The target is a DUF4286 family protein from Sphingobacteriaceae.

Target sequence: MLLYNVTVIVNEAIEDAWLAWIKNEHIPEVMSAGAFVSQRLLKVLNSPNEGVTYCLQYIADSQNAINHYSLTFEQEHLAQHYQNFGQGVALFNTLMEFIDHQ

Starting nanobody, numbered sequentially rather than by an antibody scheme: QVQLVESGGGLVQPGGSLRLSCAASRSISSIYGVGWYRQAPGKERESVASHFSGGYIYYADSVKGRFTISRDNAKNTVYLQMNSLKPEDTAVYYCTTIEASTGRQSWGQGTQVTVSS

Predicted starting complex, target first:
Amino acid sequence: MLLYNVTVIVNEAIEDAWLAWIKNEHIPEVMSAGAFVSQRLLKVLNSPNEGVTYCLQYIADSQNAINHYSLTFEQEHLAQHYQNFGQGVALFNTLMEFIDHQ
Amino acid sequence: QVQLVESGGGLVQPGGSLRLSCAASRSISSIYGVGWYRQAPGKERESVASHFSGGYIYYADSVKGRFTISRDNAKNTVYLQMNSLKPEDTAVYYCTTIEASTGRQSWGQGTQVTVSS
Repeated sequence: MLLYNVTVIVNEAIEDAWLAWIKNEHIPEVMSAGAFVSQRLLKVLNSPNEGVTYCLQYIADSQNAINHYSLTFEQEHLAQHYQNFGQGVALFNTLMEFIDHQ
Repeated sequence: QVQLVESGGGLVQPGGSLRLSCAASRSISSIYGVGWYRQAPGKERESVASHFSGGYIYYADSVKGRFTISRDNAKNTVYLQMNSLKPEDTAVYYCTTIEASTGRQSWGQGTQVTVSS
């Protein structure tokens, strides 16, 4: 099982708007691509970053699902943060594998 | 913690080119996100380019086709090639990283770019 994680650092001035967009529009669109079986939206506590740090975590069953997502949807979905919130966001994606989970 | 040092800024005429470098204090293979931001006097800091996992690169619309971000992991260095420079590109340019495991963002001290006749 694979974890597709997107770390997003959000300026406080746009945080509420970004959260509304992420929950009501962006996450549903990402999930509708069919690559992921579940998702989590997490706030990073006690982050040293300027602004507020979030993790968008999407879980996939296979590398094939991730490969298809990356070729077809990933660039558009990553770009949407900048397109909608301009200079108020910074983000980076990371792919991880579950080694142990209970 | 990673330390970042930018270089290559300076004074250049409109239409000119500069190449910025950002030297990282440790292997950037442990640093997955790299990017360039800029801040002009009296303006908010803005994203210029971001290099993502898997080779995807985001560019701000104002620099597309003129600027190119690259990275040399063997040299622990990130580059920004700036071509066809305009007065609007005048700013302090900052290198930044986002560490994948922690989400911790690091910034360099910046390098001044001035585009003026």

Every structure here, and every verdict on whether binding improves or suffers, comes from computation rather than measurement.

## Variant 1

We begin with S53V/Y56N, which is predicted to be strongly deleterious. In the parent's CDR2, S53 rests against target F92 and hydrogen-bonds through its backbone to N93, while Y56 lies on the target helix at Q75 and L78. The variant cannot be placed reliably. Asparagine offers far less surface than an aromatic ring, and branched valine may crowd the strand, so either could be responsible.

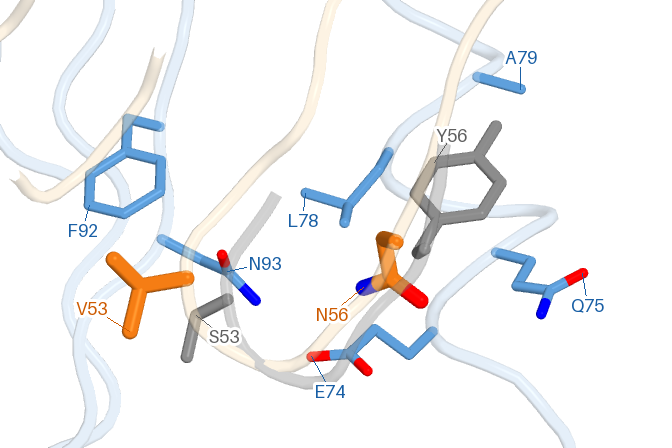
S53V/Y56N overlaid on the parent's pose near target Q75, L78, F92 and N93, with old side chains gray, new ones orange and target residues blue. These views use one predicted model apiece and draw its polar contacts as dashes; the text follows the consensus of the predictions, so the two can differ.

## Variant 2

Y32R/Y56I is also predicted to be highly damaging. The binder's Y32, in CDR1, only grazes target F92, whereas Y56 packs against Q75 and L78. Isoleucine keeps position 56 hydrophobic but lacks a flat face, and arginine adds a charge near F92. With no dependable model of the complex, these explanations remain guesses.

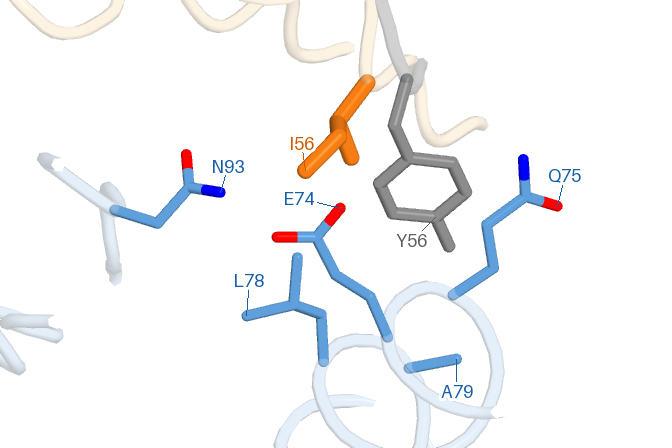
Y56I overlaid on the parent's pose beside target Q75, L78 and A79.

## Variant 3

Next comes S50E/F52M, predicted to be severely deleterious. Binder F52 bridges the target's helix and strand, touching L78, Y82, L91, F92 and N93, and S50 just reaches Y82. No convincing pose survives. Flexible methionine may fill that space less well than a ring, and glutamate may bring a charge into sheltered surroundings.

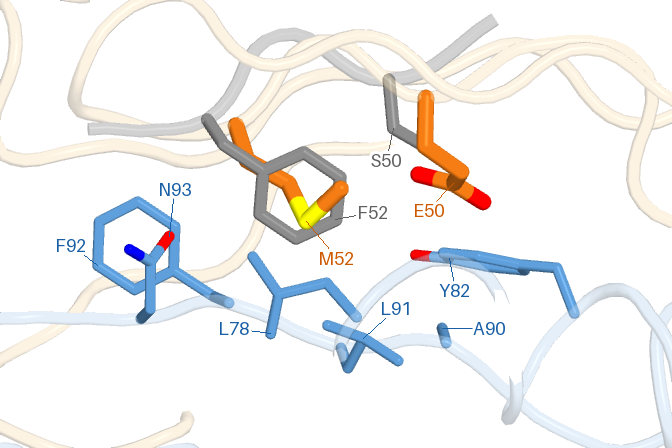
S50E/F52M among target L78, Y82, L91 and F92.

## Variant 4

For G33T/I98L, the prediction is heavy damage. I98, in CDR3, sits on a hydrophobic patch of target sheet formed by I9, A90, L91 and F92, and G33 of CDR1 brushes F92. The new contacts are uncertain. Leucine branches at a different point from isoleucine, and threonine needs room that glycine does not, so either may spoil a close fit.

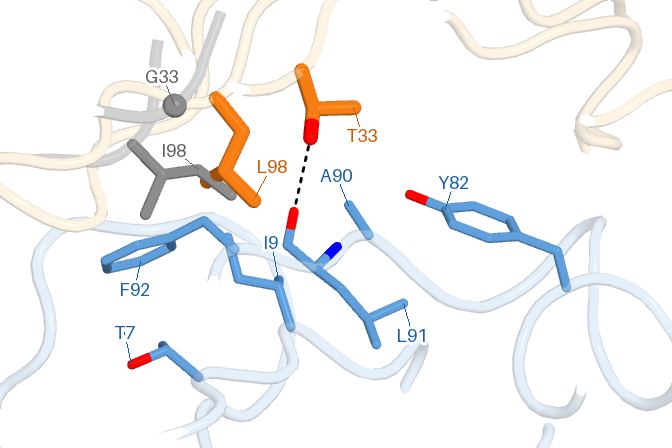
G33T/I98L near target I9, A90, L91 and F92.

## Variant 5

S53E/Q105N is predicted to be very damaging. The parent uses S53 against target F92 and N93, and Q105 of CDR3 to pack on I9 and make a backbone hydrogen bond to N49. The variant's placement is unresolved. Shorter asparagine might fall short of I9, while glutamate adds bulk and charge beside the strand.

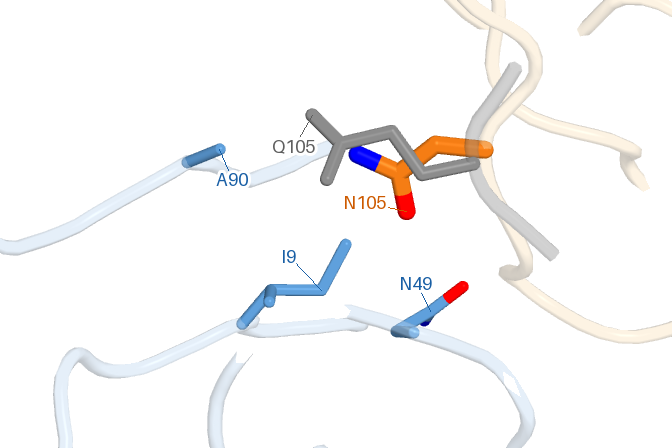
Q105N overlaid on the parent's pose near target I9, N49 and A90.

## Variant 6

A100V/R104K, both in CDR3, is predicted to be strongly deleterious. A100 tucks against target F92 and T94, and R104 lies along P48 in a loop. Although both substitutions are conservative, no trustworthy pose emerges. Valine may be too wide, or lysine may lack the packing surface of arginine's flat tip.

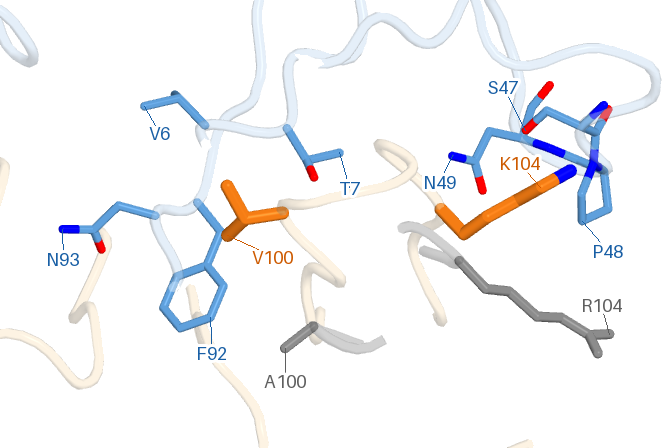
A100V/R104K overlaid on the parent's pose near target P48, N49 and F92.

## Variant 7

With Y56N/A100H, the predicted effect is again severely damaging, and the complex is poorly defined. The binder gives up the ring that covers target Q75 and L78, and gains a ring where only a methyl group meets F92 and T94. Both variants containing Y56N fare badly, but each carries another plausible cause.

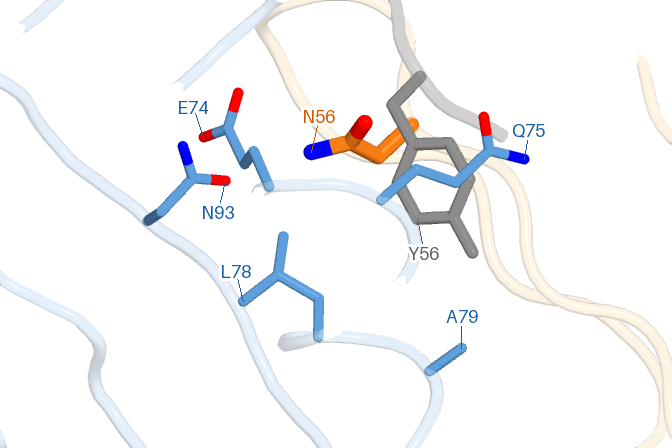
Y56N beside target Q75, L78 and A79.

## Variant 8

F52Y/S53R is predicted to be highly deleterious. Tyrosine adds a hydroxyl to the binder ring lodged among target L78, Y82 and L91, where it may find neither room nor a partner. Arginine is much larger than the serine beside F92 and N93. Without a credible pose, we cannot separate these possibilities.

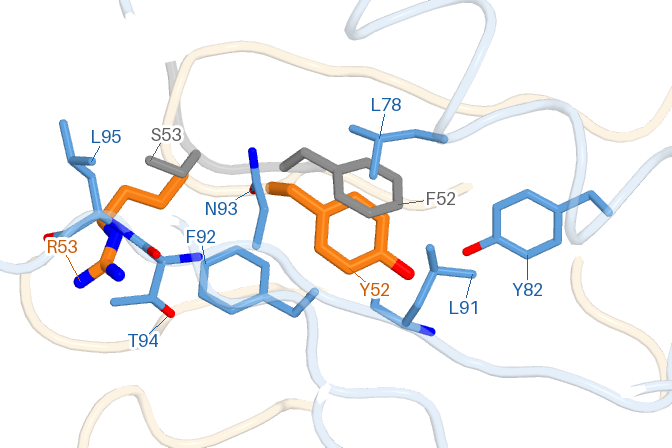
F52Y/S53R overlaid on the parent's pose near target L78, Y82, F92 and N93.

## Variant 9

I31Q/Y56F is predicted to be beneficial. In CDR1, I31 has no consistent target contact, and Q31 now lightly touches F92. F56 packs on Q75 and L78 just as tyrosine does, suggesting that the hydroxyl is dispensable. Elsewhere, binder S47 gains a backbone-to-backbone hydrogen bond with target G86. These modest differences do not reveal which substitution helps, and both are carried into the new parent.

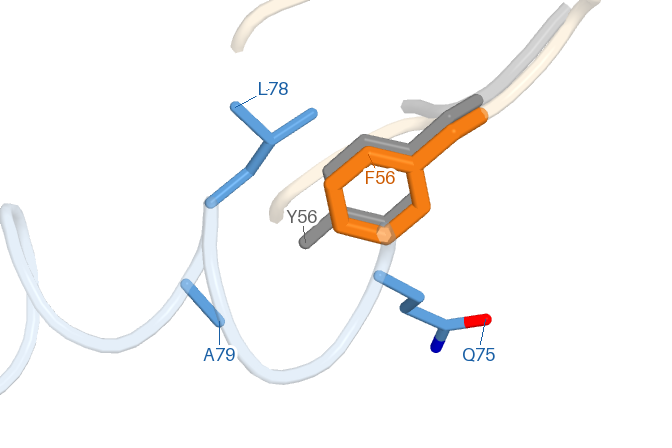
Y56F against target Q75, L78 and A79.

## Variant 10

G33S/F56Y is predicted to be strongly damaging. It adds a small side chain where binder G33 skims target F92, and restores tyrosine over Q75 and L78. No reliable pose is found. Because the starting design docks with Y56, suspicion falls on G33S, although it is not tested alone.

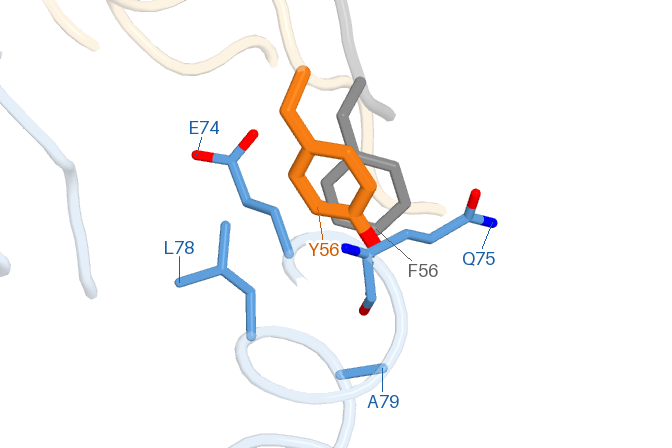
F56Y beside target Q75, L78 and A79.

## Variant 11

The prediction for Y32L/Q105P is sharply deleterious, with the binding mode left unclear. Leucine replaces a binder ring that has only marginal contact with target F92. Proline replaces the glutamine that packs on I9 and bonds through its backbone to N49. Since proline restricts the backbone and has no amide hydrogen, it could disturb this end of CDR3.

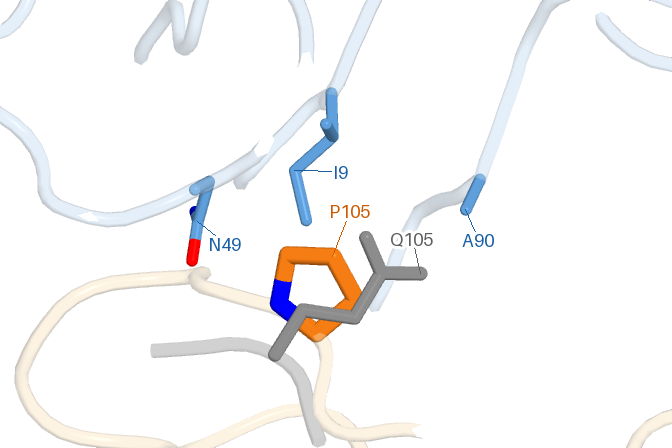
Q105P overlaid on the parent's pose near target I9, N49 and A90.

## Variant 12

F56W/G103S is predicted to be advantageous. Binder W56 keeps the contacts with target Q75 and L78 and extends along the helix to A79. In CDR3, S103 retains glycine's backbone hydrogen bond to N49 and adds a hydrogen bond to T7, which binder I98 now packs against too. The larger ring and the new hydroxyl both plausibly contribute, and this variant becomes the parent, keeping Q31.

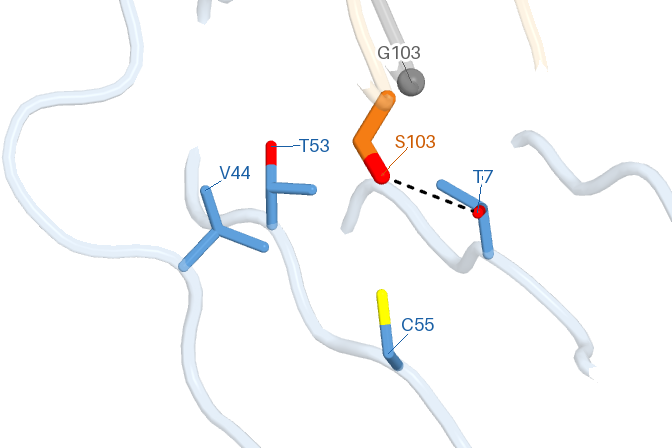
G103S near target T7, V44, T53 and C55.

## Variant 13

Q31Y/F52W is predicted to be severely damaging. Binder Q31 makes only glancing contact with target F92, while F52 sits between the helix residues L78 and Y82 and the strand at L91 to N93. The variant yields no settled pose. Tryptophan may be too large for that space, though an effect of Y31 cannot be excluded.

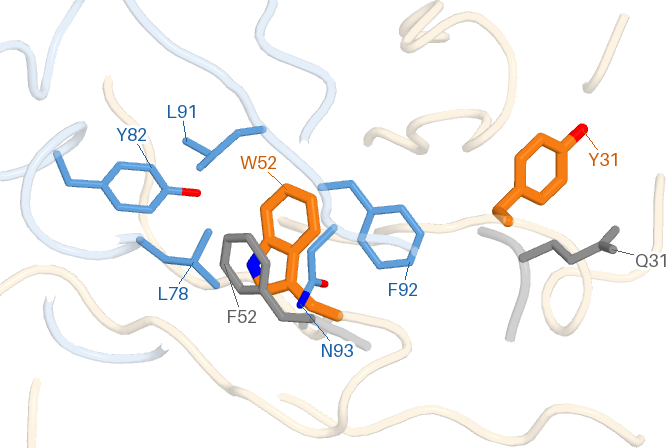
Q31Y/F52W overlaid on the parent's pose near target L78, Y82, L91 and F92.

## Variant 14

For G33W/F52N, we get a strongly deleterious prediction. Binder W33 packs on target A90 and F92, which glycine hardly reaches. N52 touches F92 and hydrogen-bonds to the L91 backbone, but loses phenylalanine's hold on L78 and Y82.

The nanobody also shifts. Its S47 and Y58 gain hydrogen bonds to target Q87, and Y58 packs on G86, but Y37 loses V89 and A90, and S47 leaves Y82. The new contacts apparently do not make up for the old ones.

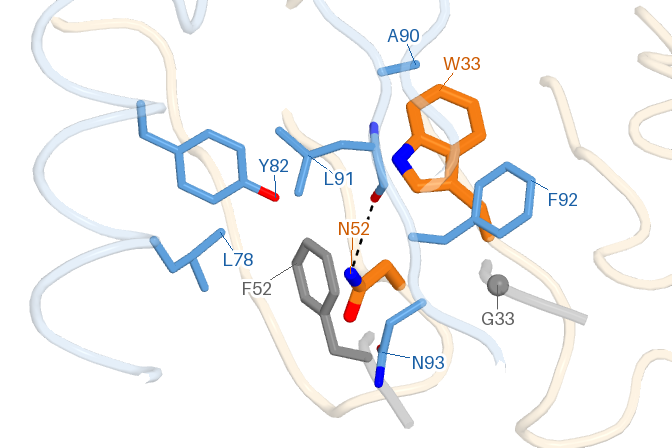
G33W/F52N among target L78, Y82, A90, L91 and F92.

## Variant 15

Y32E/R104Y is predicted to be deleterious, though less severely. Binder Y104 packs on target P48 as arginine does, and E32 trades a faint contact with F92 for faint ones with N93 and T94. The pose moves, giving binder Q31 and G33 backbone hydrogen bonds with target L95 and N93, respectively. Meanwhile, binder Y37 loses its bond to V89, and S47 and S50 lose their contacts with Y82. Those losses may explain the cost.

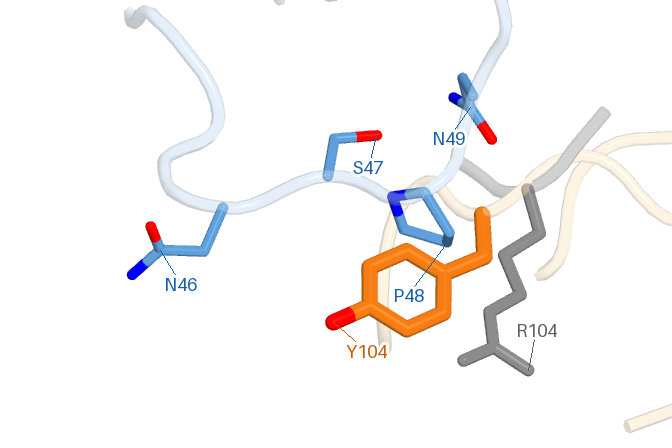
R104Y beside target P48 and N49.

## Variant 16

G33I/S53Q is predicted to be highly damaging. Both substitutions enlarge small binder residues near target F92: G33 skims it, and S53 packs on F92 and N93 while bonding to N93 through its backbone. Crowding along the strand is a reasonable inference, but the pose is too uncertain to show it.

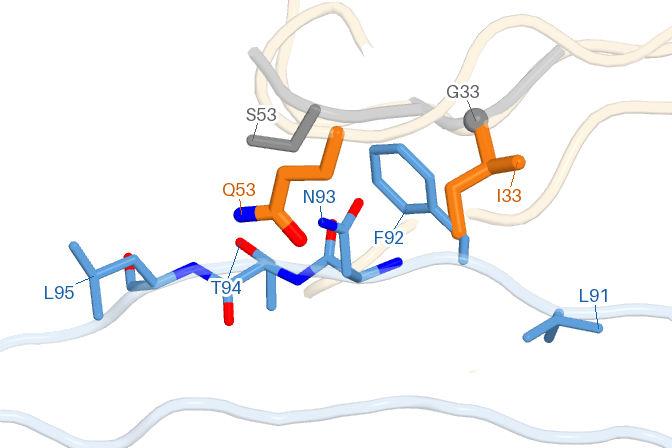
G33I/S53Q overlaid on the parent's pose along target L91 to L95.

## What the target wants

The best design is variant 12, which carries I31Q/Y56W/G103S relative to the start. It is predicted to bind far better than the starting nanobody, with a confidently modelled interface.

Final sequence: QVQLVESGGGLVQPGGSLRLSCAASRSISSQYGVGWYRQAPGKERESVASHFSGGWIYYADSVKGRFTISRDNAKNTVYLQMNSLKPEDTAVYYCTTIEASTSRQSWGQGTQVTVSS

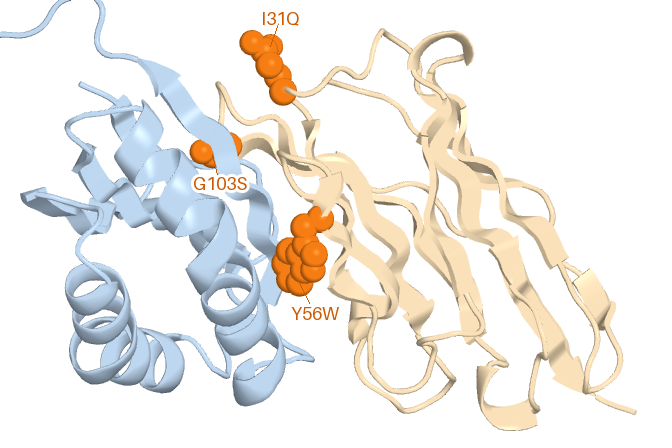
The final complex, with the target pale blue, the binder pale orange and side chains that differ from the start as orange spheres.

The predictions favor a hydrophobic center, with binder F52 spanning target L78, Y82 and the strand around F92, and I98 covering the sheet at T7, I9 and A90 to F92. They favor an aromatic ring at binder position 56, where tryptophan reaches Q75, L78 and A79. Small residues suit binder positions 33, 53 and 100, around target F92.

Polar and peripheral contacts complete the modelled interface. Binder S103 bonds to target T7, the backbones of S103 and Q105 hold N49, R104 rests on P48, and S50 bonds to Y82, which Y58 also packs against. The framework takes part too: Y37 engages target V89 and A90, S47 meets Y82, and R45 forms a salt bridge with target E50.

Since the substitutions come in pairs, each preference is an inference. Still, the predictions argue against replacing binder F52, enlarging G33, S53 or A100, removing the ring at 56, or gaining new contacts at the expense of those with target Y82 and V89.